Biochemist: Which surface of the target, a cupin domain-containing protein from Methylocella sp., does this nanobody cover?

The target sequence is: MIRAAAFVTLCALCTSPALAVEMVRLPDGAAAKYAPAPASLPKGTLLATIQGDPSKPGPFALRIKFPPHTVVAPHTHSADETLTIFSGVLRHEMGEKLDMAAGEKVGAGGFVYLPANMPHSVWTEDEPVELQVTGTGPFGLNYVNPADDPSKTH

The starting nanobody is: QVQLQESGGGLVQPGGSLRLSCAASGRTSNNYRAGWFRQAPGKGREFVASISSDGDYTDYTDSVKGRFTISRDNAKNTMYLQMNNLKPEDTATYYCARAGLGQPLKTVEDADHWGQGTQVTVSS

The predicted pose of the binder on its target:
């Protein structure tokens, strides 16, 4: 005397791929692999991808080296941005206008969190700057004035 | 500084296959998303496919899903588009593109570099 078969989970094993986040370790920062940054950043900028890929959905970590006298014109990101300064002093200003007489100084150990789509600019003075950016992609780099995009000067 | 050059276009019959290549030269970096756009005569340039810098995340426009496969070989600085089961509506100039920092490469504005294009013609 068998009861009607329980409605077994009809789940056809159509599980979405689990978000398998692998451990990333970089015990020595000197091992970071810097290369020329994409042309949307000023010439001479170096970039290392530490974790993930800023063009994909999901977490990422980048390291950036800016030469002295480098300006990233007012821009927004499509995602929240967290900056941590490793060395040098980064100038940072909120807003759609660049005023290099203003702006705050953010030195080693300094931290800035920026919500998505909030305009800001950064620049370096006589010293290079190394920093780390973390966020969840896609990150995007969108200049307030398209003419300021170094990749589109023709 | 960076130059992108497409190759592998041509004339093919419906149902046929082609493989496009996009070779990057000059000052290159593999730290970016890359992809293919196409432009039919009299139309705007439209997204076809893109691939992440490490090759493990791809995206396709709906009309090519299951027929086209994008891939890359970073040691050769080359990206590929394998096009199978080609249809007359796939006739276009195909352009390779490289994304700006963090861009998903869904629109022409997302690209910071373009190739010169290669013609694909699917007859009748």
């Amino acid at each position: 005397m068998i009861r009607a078969a329980a409605f077994v989970t009809l789940c056809a094993l159509c599980t979405s791929p689990a978000l398998a986040v692998e451990m990333v370790r970089l015990p020595d920062g000197a091992a970071a692999k810097y290369a020329p940054a994409p042309a949307s950043l000023p010439k001479g900028t170096l970039l290392a991808t530490i974790q993930g890929d800023p063009s994909k959905p999901g977490p990422f970590a980048l390291r950036i080296k800016f030469p002295p006298h480098t300006v990233v014109a007012p821009h927004t990101h499509s995602a929240d941005e967290t900056l941590t300064i490793f060395s040098g002093v980064l100038r940072h200003e909120m807003g759609e206008k660049l005023d290099m007489a203003a702006g705050e100084k953010v030195g080693a150990g300094g931290f800035v969190y920026l919500p998505a789509n909030m305009p800001h600019s950064v620049w370096t003075e006589d010293e290079p700057v190394e920093l780390q950016v973390t966020g969840t992609g896609p990150f995007g780099l969108n200049y307030v004035n398209p003419a300021d995009d170094p990749s589109k000067t023709h | 500084q960076v130059q992108l050059q497409e190759s592998g276009g041509g004339l093919v019959q419906p149902g046929g296959s082609l493989r496009l290549s996009c070779a990057a030269s000059g000052r290159t970096s593999n730290n970016y998303r890359a992809g293919w756009f196409r432009q039919a005569p009299g139309k705007g340039r439209e997204f076809v496919a893109s691939i992440s810098s490490d090759g493990d995340y791809t995206d396709y426009t709906d009309s090519v899903k299951g027929r086209f496969t994008i891939s890359r070989d970073n040691a050769k600085n080359t990206m590929y588009l394998q096009m199978n089961n080609l249809k007359p509506e796939d006739t276009a100039t195909y352009y390779c593109a490289r994304a700006g920092l963090g861009q998903p490469l869904k629109t022409v504005e997302d690209a910071d570099h373009w190739g010169q294009g290669t013609q694909v013609t699917v007859s009748s």

Structural biologist: Mostly loops and nearby strands. CDR1 and CDR2 cover the target's Pro36, Leu47 and Asp53 to Pro57 loop, while CDR3 reaches the Pro38 to Leu41 loop, the Pro138 to Asn142 stretch, Ser151 and Lys152. Numbering is sequential along each chain, not by an antibody scheme. All structures and binding effects here are computed, not measured.

Biochemist: What does Y57L+G102L do?

Structural biologist: It is predicted to bind far worse than the start, with no reliable placement. Originally, binder Tyr57 rests against target Lys56 and Pro57, and binder Gly102 makes backbone hydrogen bonds with target Phe139 and Gly140. Leucine could crowd that pairing, though losing the aromatic ring may also matter.

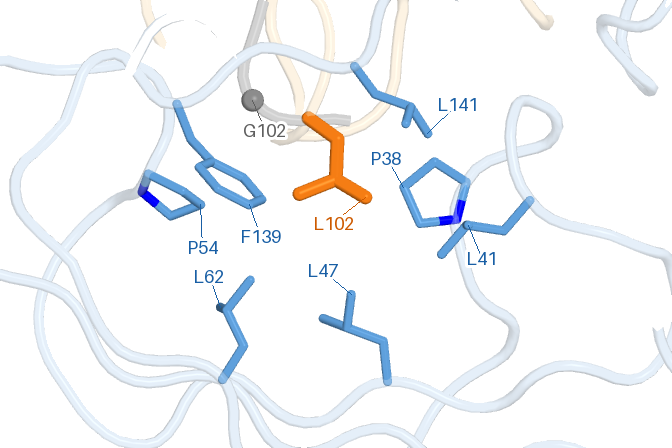
G102L near target Pro54, Phe139 and Leu141, with the old residue gray, the new orange and the target blue. These views use one predicted model apiece and draw its polar contacts as dashes; some don't hold up in repeat predictions, and the text doesn't count them.

Biochemist: And S29K+N31I+G102M?

Structural biologist: Predicted binding is far worse, and the new contacts are uncertain. Binder Ser29 normally hydrogen-bonds to the target's Pro36 backbone, and binder Asn31 touches target Leu47. Both change along with the glycine, so the cause can't be singled out.

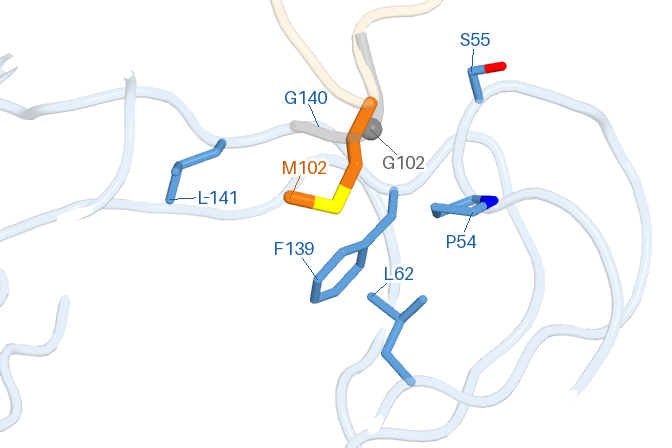
G102M beside target Phe139, Gly140 and Leu141.

Biochemist: What about R33K+A111L?

Structural biologist: It is predicted to bind far worse, without a dependable position. In the start, binder Arg33 lies against target Ser55, and the binder's Ala111 backbone hydrogen-bonds to target Lys152. Lysine keeps the charge but loses arginine's flat tip, and leucine adds bulk; either might spoil the fit.

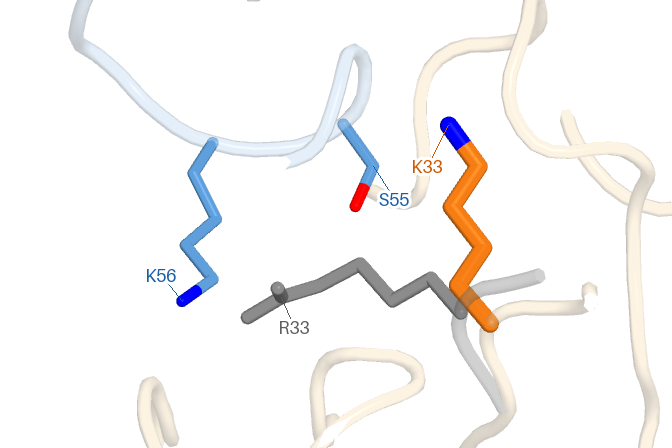
R33K overlaid on the starting pose, with target Ser55 and Lys56.

Biochemist: How does G102V+E109Q fare?

Structural biologist: Far worse, by prediction, with no clear binding mode. Binder Glu109 has no lasting target contact, so I suspect the branched valine obstructs the glycine's backbone pairing, although removing a charge could act indirectly.

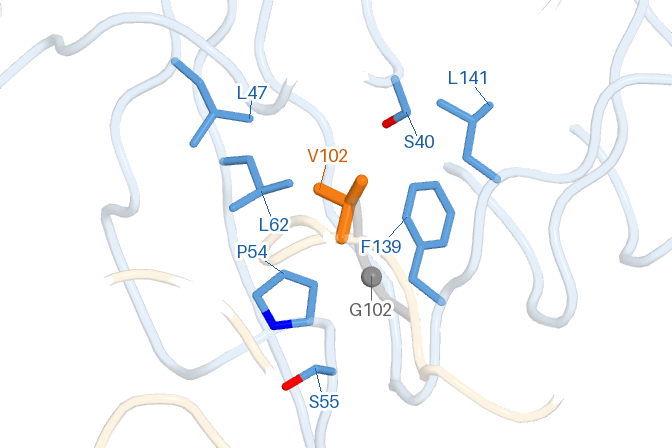
G102V among target Pro54, Leu62 and Phe139.

Biochemist: And D56S+L101I+P104A?

Structural biologist: This design is predicted to bind far worse and can't be placed securely. It removes binder Asp56's salt bridge to target Lys56 and binder Pro104's ring against target Pro138. It also reshapes binder Leu101, which nestles among the target's nonpolar Pro38, Leu41 and Leu141. Any of these could be responsible.

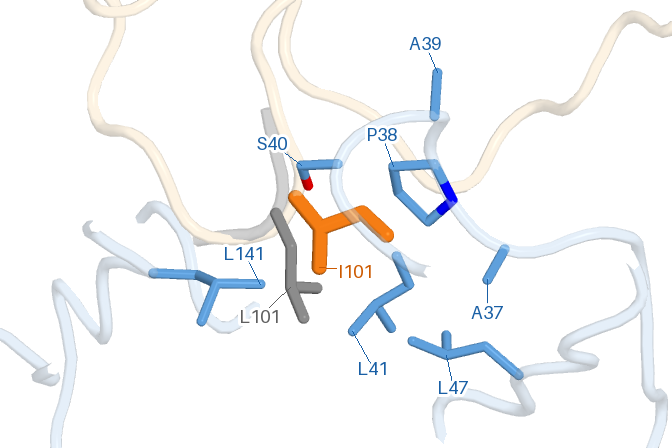
L101I overlaid on the starting pose, with target Pro38, Leu41 and Leu141.

Biochemist: What happens with S52K+A111W?

Structural biologist: Binding is predicted to be far worse, with the geometry unresolved. Binder Ser52 touches target Lys56, so lysine there might be repelled. Tryptophan may also be too large where the binder's backbone meets target Lys152.

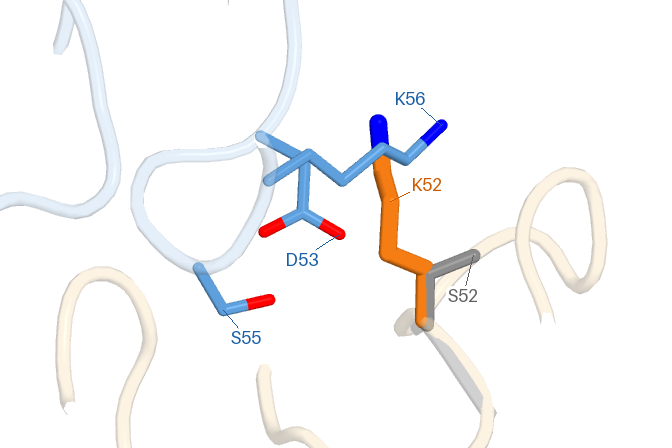
S52K overlaid on the starting pose, with target Asp53, Ser55 and Lys56.

Biochemist: And D54Y+G102S?

Structural biologist: It is predicted to bind far worse, leaving no trustworthy contacts. Binder Asp54 sits near the like-charged target Asp53 but forms a salt bridge with target Lys56. Tyrosine gives up attraction along with repulsion, and even serine might disturb the binder's backbone at Gly102.

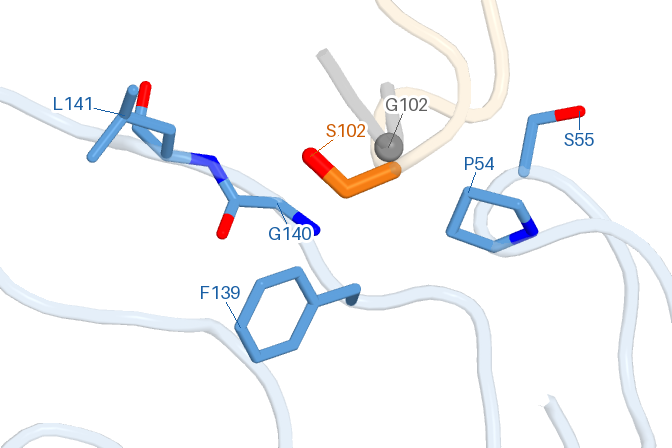
G102S overlaid on the starting pose, with target Phe139, Gly140 and Leu141.

Biochemist: What does S52I do?

Structural biologist: That mutation alone makes predicted binding far worse and the placement unreliable. Isoleucine is uncharged, so repulsion can't explain it. Limited room beside target Lys56 would fit both this result and the earlier lysine design.

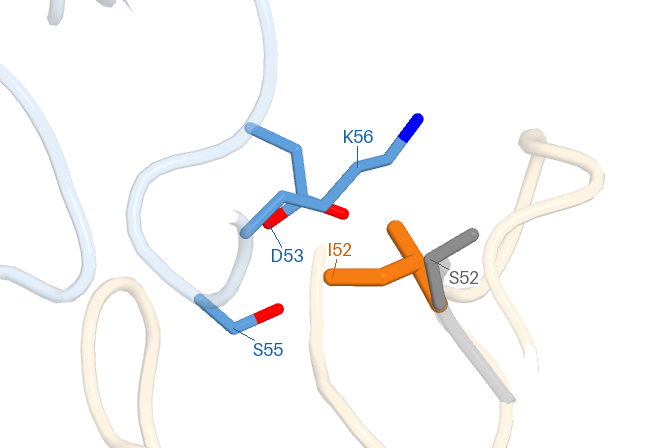
S52I overlaid on the starting pose, with target Asp53, Ser55 and Lys56.

Biochemist: How about D56Y+D112S?

Structural biologist: The pair is predicted to bind far worse, with no settled orientation. Binder Asp56 can no longer pair with target Lys56, and binder Asp112, which touches target Ser151, becomes shorter and neutral. Either carboxylate could matter.

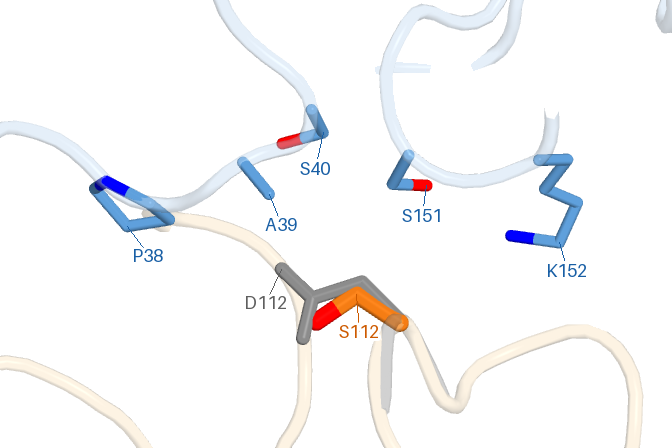
D112S overlaid on the starting pose, with target Ala39, Ser151 and Lys152.

Biochemist: And Y57R+L101W+D112Y?

Structural biologist: Predicted binding is far worse, and the arrangement is uncertain. Arginine brings positive charge toward target Lys56, tryptophan may overfill the patch around target Leu41, and tyrosine adds bulk by target Ser151. The start remains the current lead.

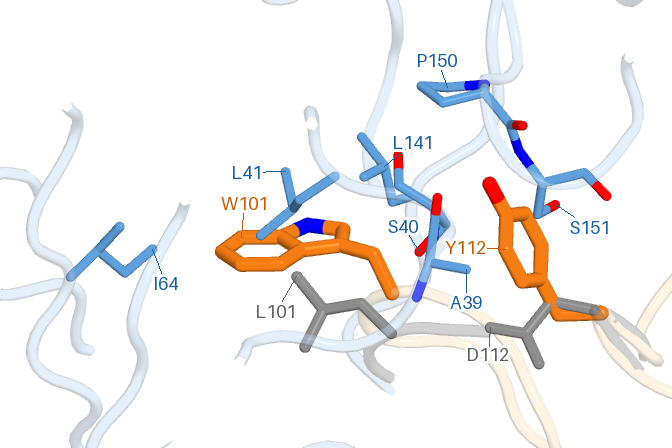
L101W+D112Y overlaid on the starting pose, with target Leu41, Leu141 and Ser151.

Biochemist: What about N31V+D110E?

Structural biologist: It is predicted to bind better and becomes the current lead. Binder Val31 loses asparagine's contact with target Leu47, and binder position 110 has no steady contact before or after. Elsewhere, binder Asp112 trades target Ser151 for Ala39, and binder Asp54 is no longer close to target Asp53. Less repulsion might help, but the contacts don't reveal which mutation matters.

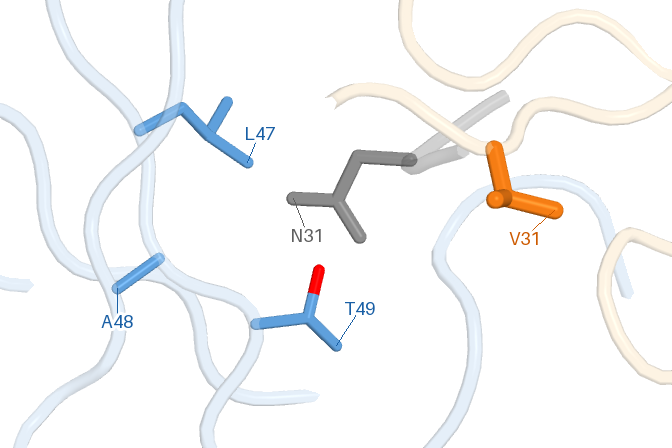
N31V beside target Leu47, Ala48 and Thr49.

Biochemist: On that background, what does R27N+G102H+H113I do?

Structural biologist: It is predicted to bind far worse, with no convincing placement. Binder Arg27 and His113 only graze target Pro36 and Ala39, respectively. Replacing binder Gly102, with its backbone hydrogen bonds, seems the likelier cause.

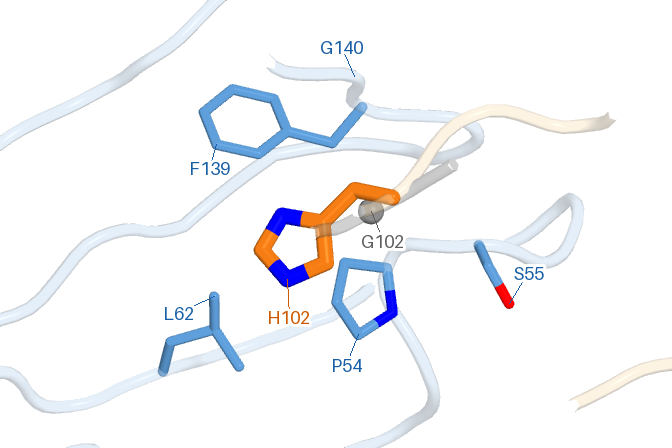
G102H near target Pro54, Phe139 and Gly140.

Biochemist: And Q103D?

Structural biologist: This one is predicted to bind worse. Binder Gln103 hydrogen-bonds to the target's Leu141 backbone and Asn142, whereas aspartate bonds to target Ser78. Being shorter and lacking a side-chain donor, it probably can't engage the strand as glutamine does. Binder Asp54 also returns near target Asp53, and binder Asp112 exchanges a hydrogen bond to the target's Ala39 backbone for contact with Ser151.

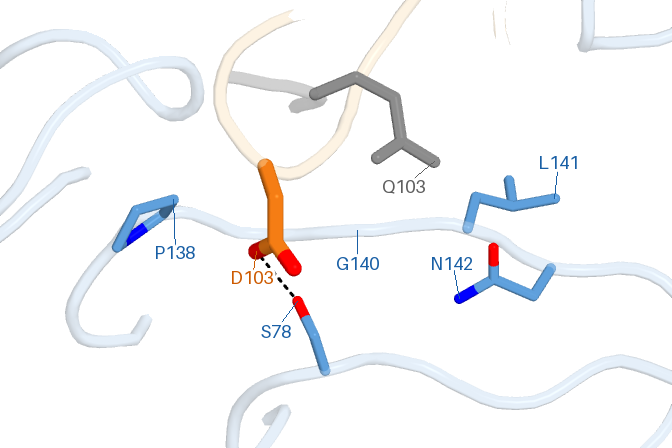
Q103D with target Ser78, Leu141 and Asn142.

Biochemist: How does R98D+Q103H fare?

Structural biologist: It is predicted to bind far worse than the current lead. Binder Arg98 has no persistent target contact, while binder Gln103 holds target Leu141 and Asn142. Without a reliable structure for the variant, the contacts don't explain the drop.

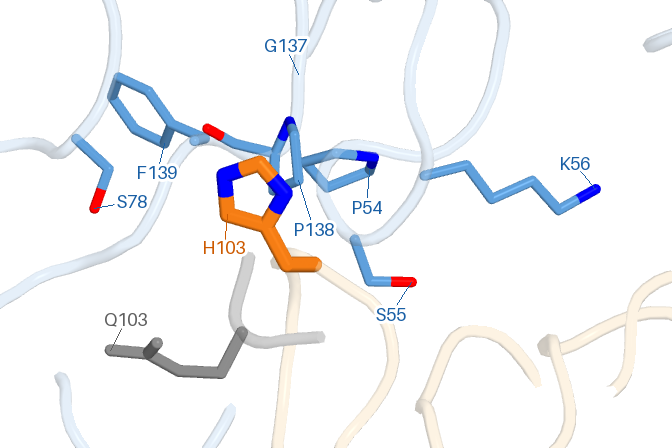
Q103H overlaid on the earlier pose, with target Ser78, Pro138 and Phe139.

Biochemist: What about Y57D+A99G+Q103H?

Structural biologist: It is predicted to bind better, so all three mutations join the current lead. Binder His103 keeps glutamine's hydrogen bonds and also leans on target Gly140. Binder Asp57 loses target Pro57 but still touches Lys56, whose charge should suit it. Binder position 99 has no steady contact either way, though glycine may loosen the loop.

Binder Asp112 gains hydrogen bonds to the target's Ser40 backbone and Ser151, while approaching its like-charged Asp149, and binder Ser52 loses contact with target Lys56. No single mutation can take the credit.

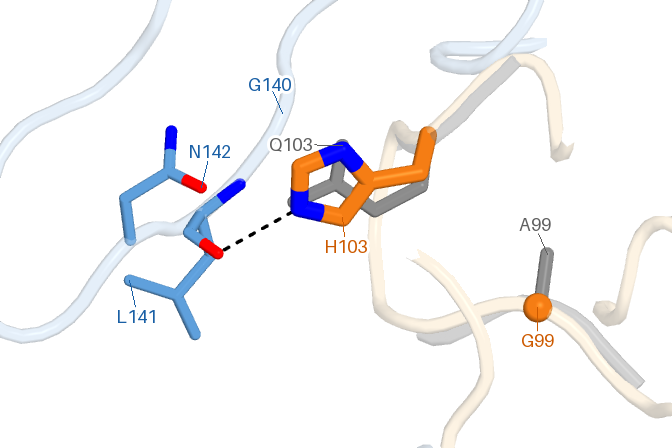
Q103H+A99G with target Gly140, Leu141 and Asn142.

Biochemist: And R98D?

Structural biologist: It is predicted to bind far better and is carried forward. Neither side chain steadily contacts the target, so the charge reversal probably acts indirectly, perhaps by resettling the loops. Binder Ser29 now touches target Pro38, binder Asn30 hydrogen-bonds to target Thr49, and binder Leu101 shifts its packing from target Leu141 to Leu47. Binder Tyr32 loses target Pro38, and binder Asp112 loses its bond to target Ser40.

Since R98D+Q103H fares so poorly without Y57D+A99G, the benefit appears to depend on the background.

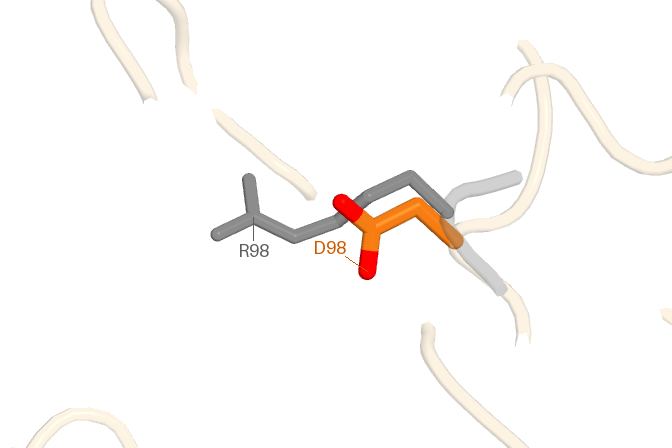
R98D, with no target residue close enough to draw.

Biochemist: What does S53A+D57Y do?

Structural biologist: It is predicted to bind far worse, with no dependable placement. Binder Ser53 only brushes target Asp53, and binder Asp57 lies against target Lys56. Losing the hydroxyl or the charge could matter. Earlier leads accommodate Tyr57, so tyrosine isn't inherently incompatible there.

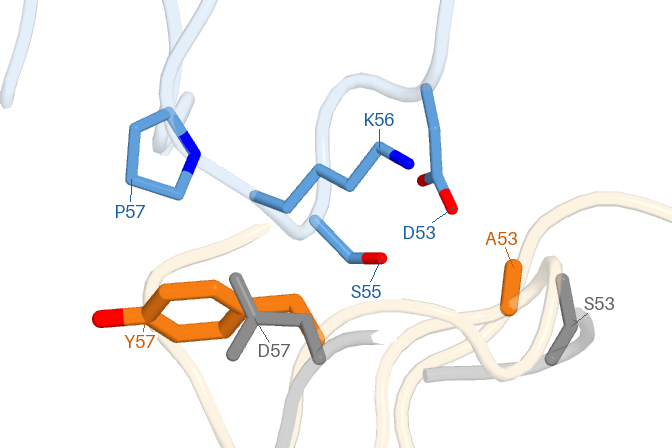
D57Y+S53A near target Asp53, Lys56 and Pro57.

Biochemist: Which design is best overall?

Structural biologist: The one carrying N31V+Y57D+R98D+A99G+Q103H+D110E. It is predicted to bind far better than the start, with a confidently modelled interface.

Its sequence is: QVQLQESGGGLVQPGGSLRLSCAASGRTSNVYRAGWFRQAPGKGREFVASISSDGDDTDYTDSVKGRFTISRDNAKNTMYLQMNNLKPEDTATYYCADGGLGHPLKTVEEADHWGQGTQVTVSS

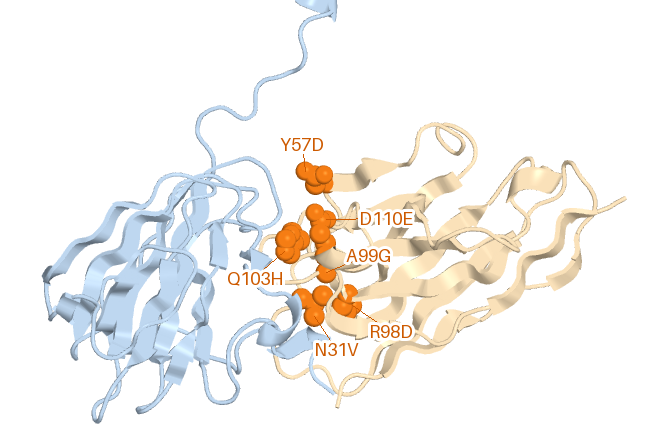
The final complex, with the target pale blue, the binder pale orange and side chains differing from the start as orange spheres.

Biochemist: So what does this target want from a binder?

Structural biologist: The predictions favor a CDR3 that pairs its backbone with target Phe139 to Leu141. On the binder, that means leucine at 101 for the nonpolar patch, glycine at 102, a hydrogen-bond donor such as histidine or glutamine at 103, and proline at 104 against target Pro138. The binder's small Ala111 and polar Asp112 hold target Lys152 and Ser151.

Around target Lys56, they favor acidic binder residues at 54, 56 and, in the final background, 57, with a small serine at 52. In CDR1, Asn30 and Tyr32 offer hydrogen bonds to target Thr49, and binder Arg33 covers target Ser55. Binder Asp98 helps without steady contact, but is favored only in the design that also has Asp57 and Gly99.

They disfavor bulk at binder position 52 and aspartate at 103. Every design replacing binder Gly102 is also predicted to bind far worse, and although each carries other mutations, keeping that glycine is the safer choice.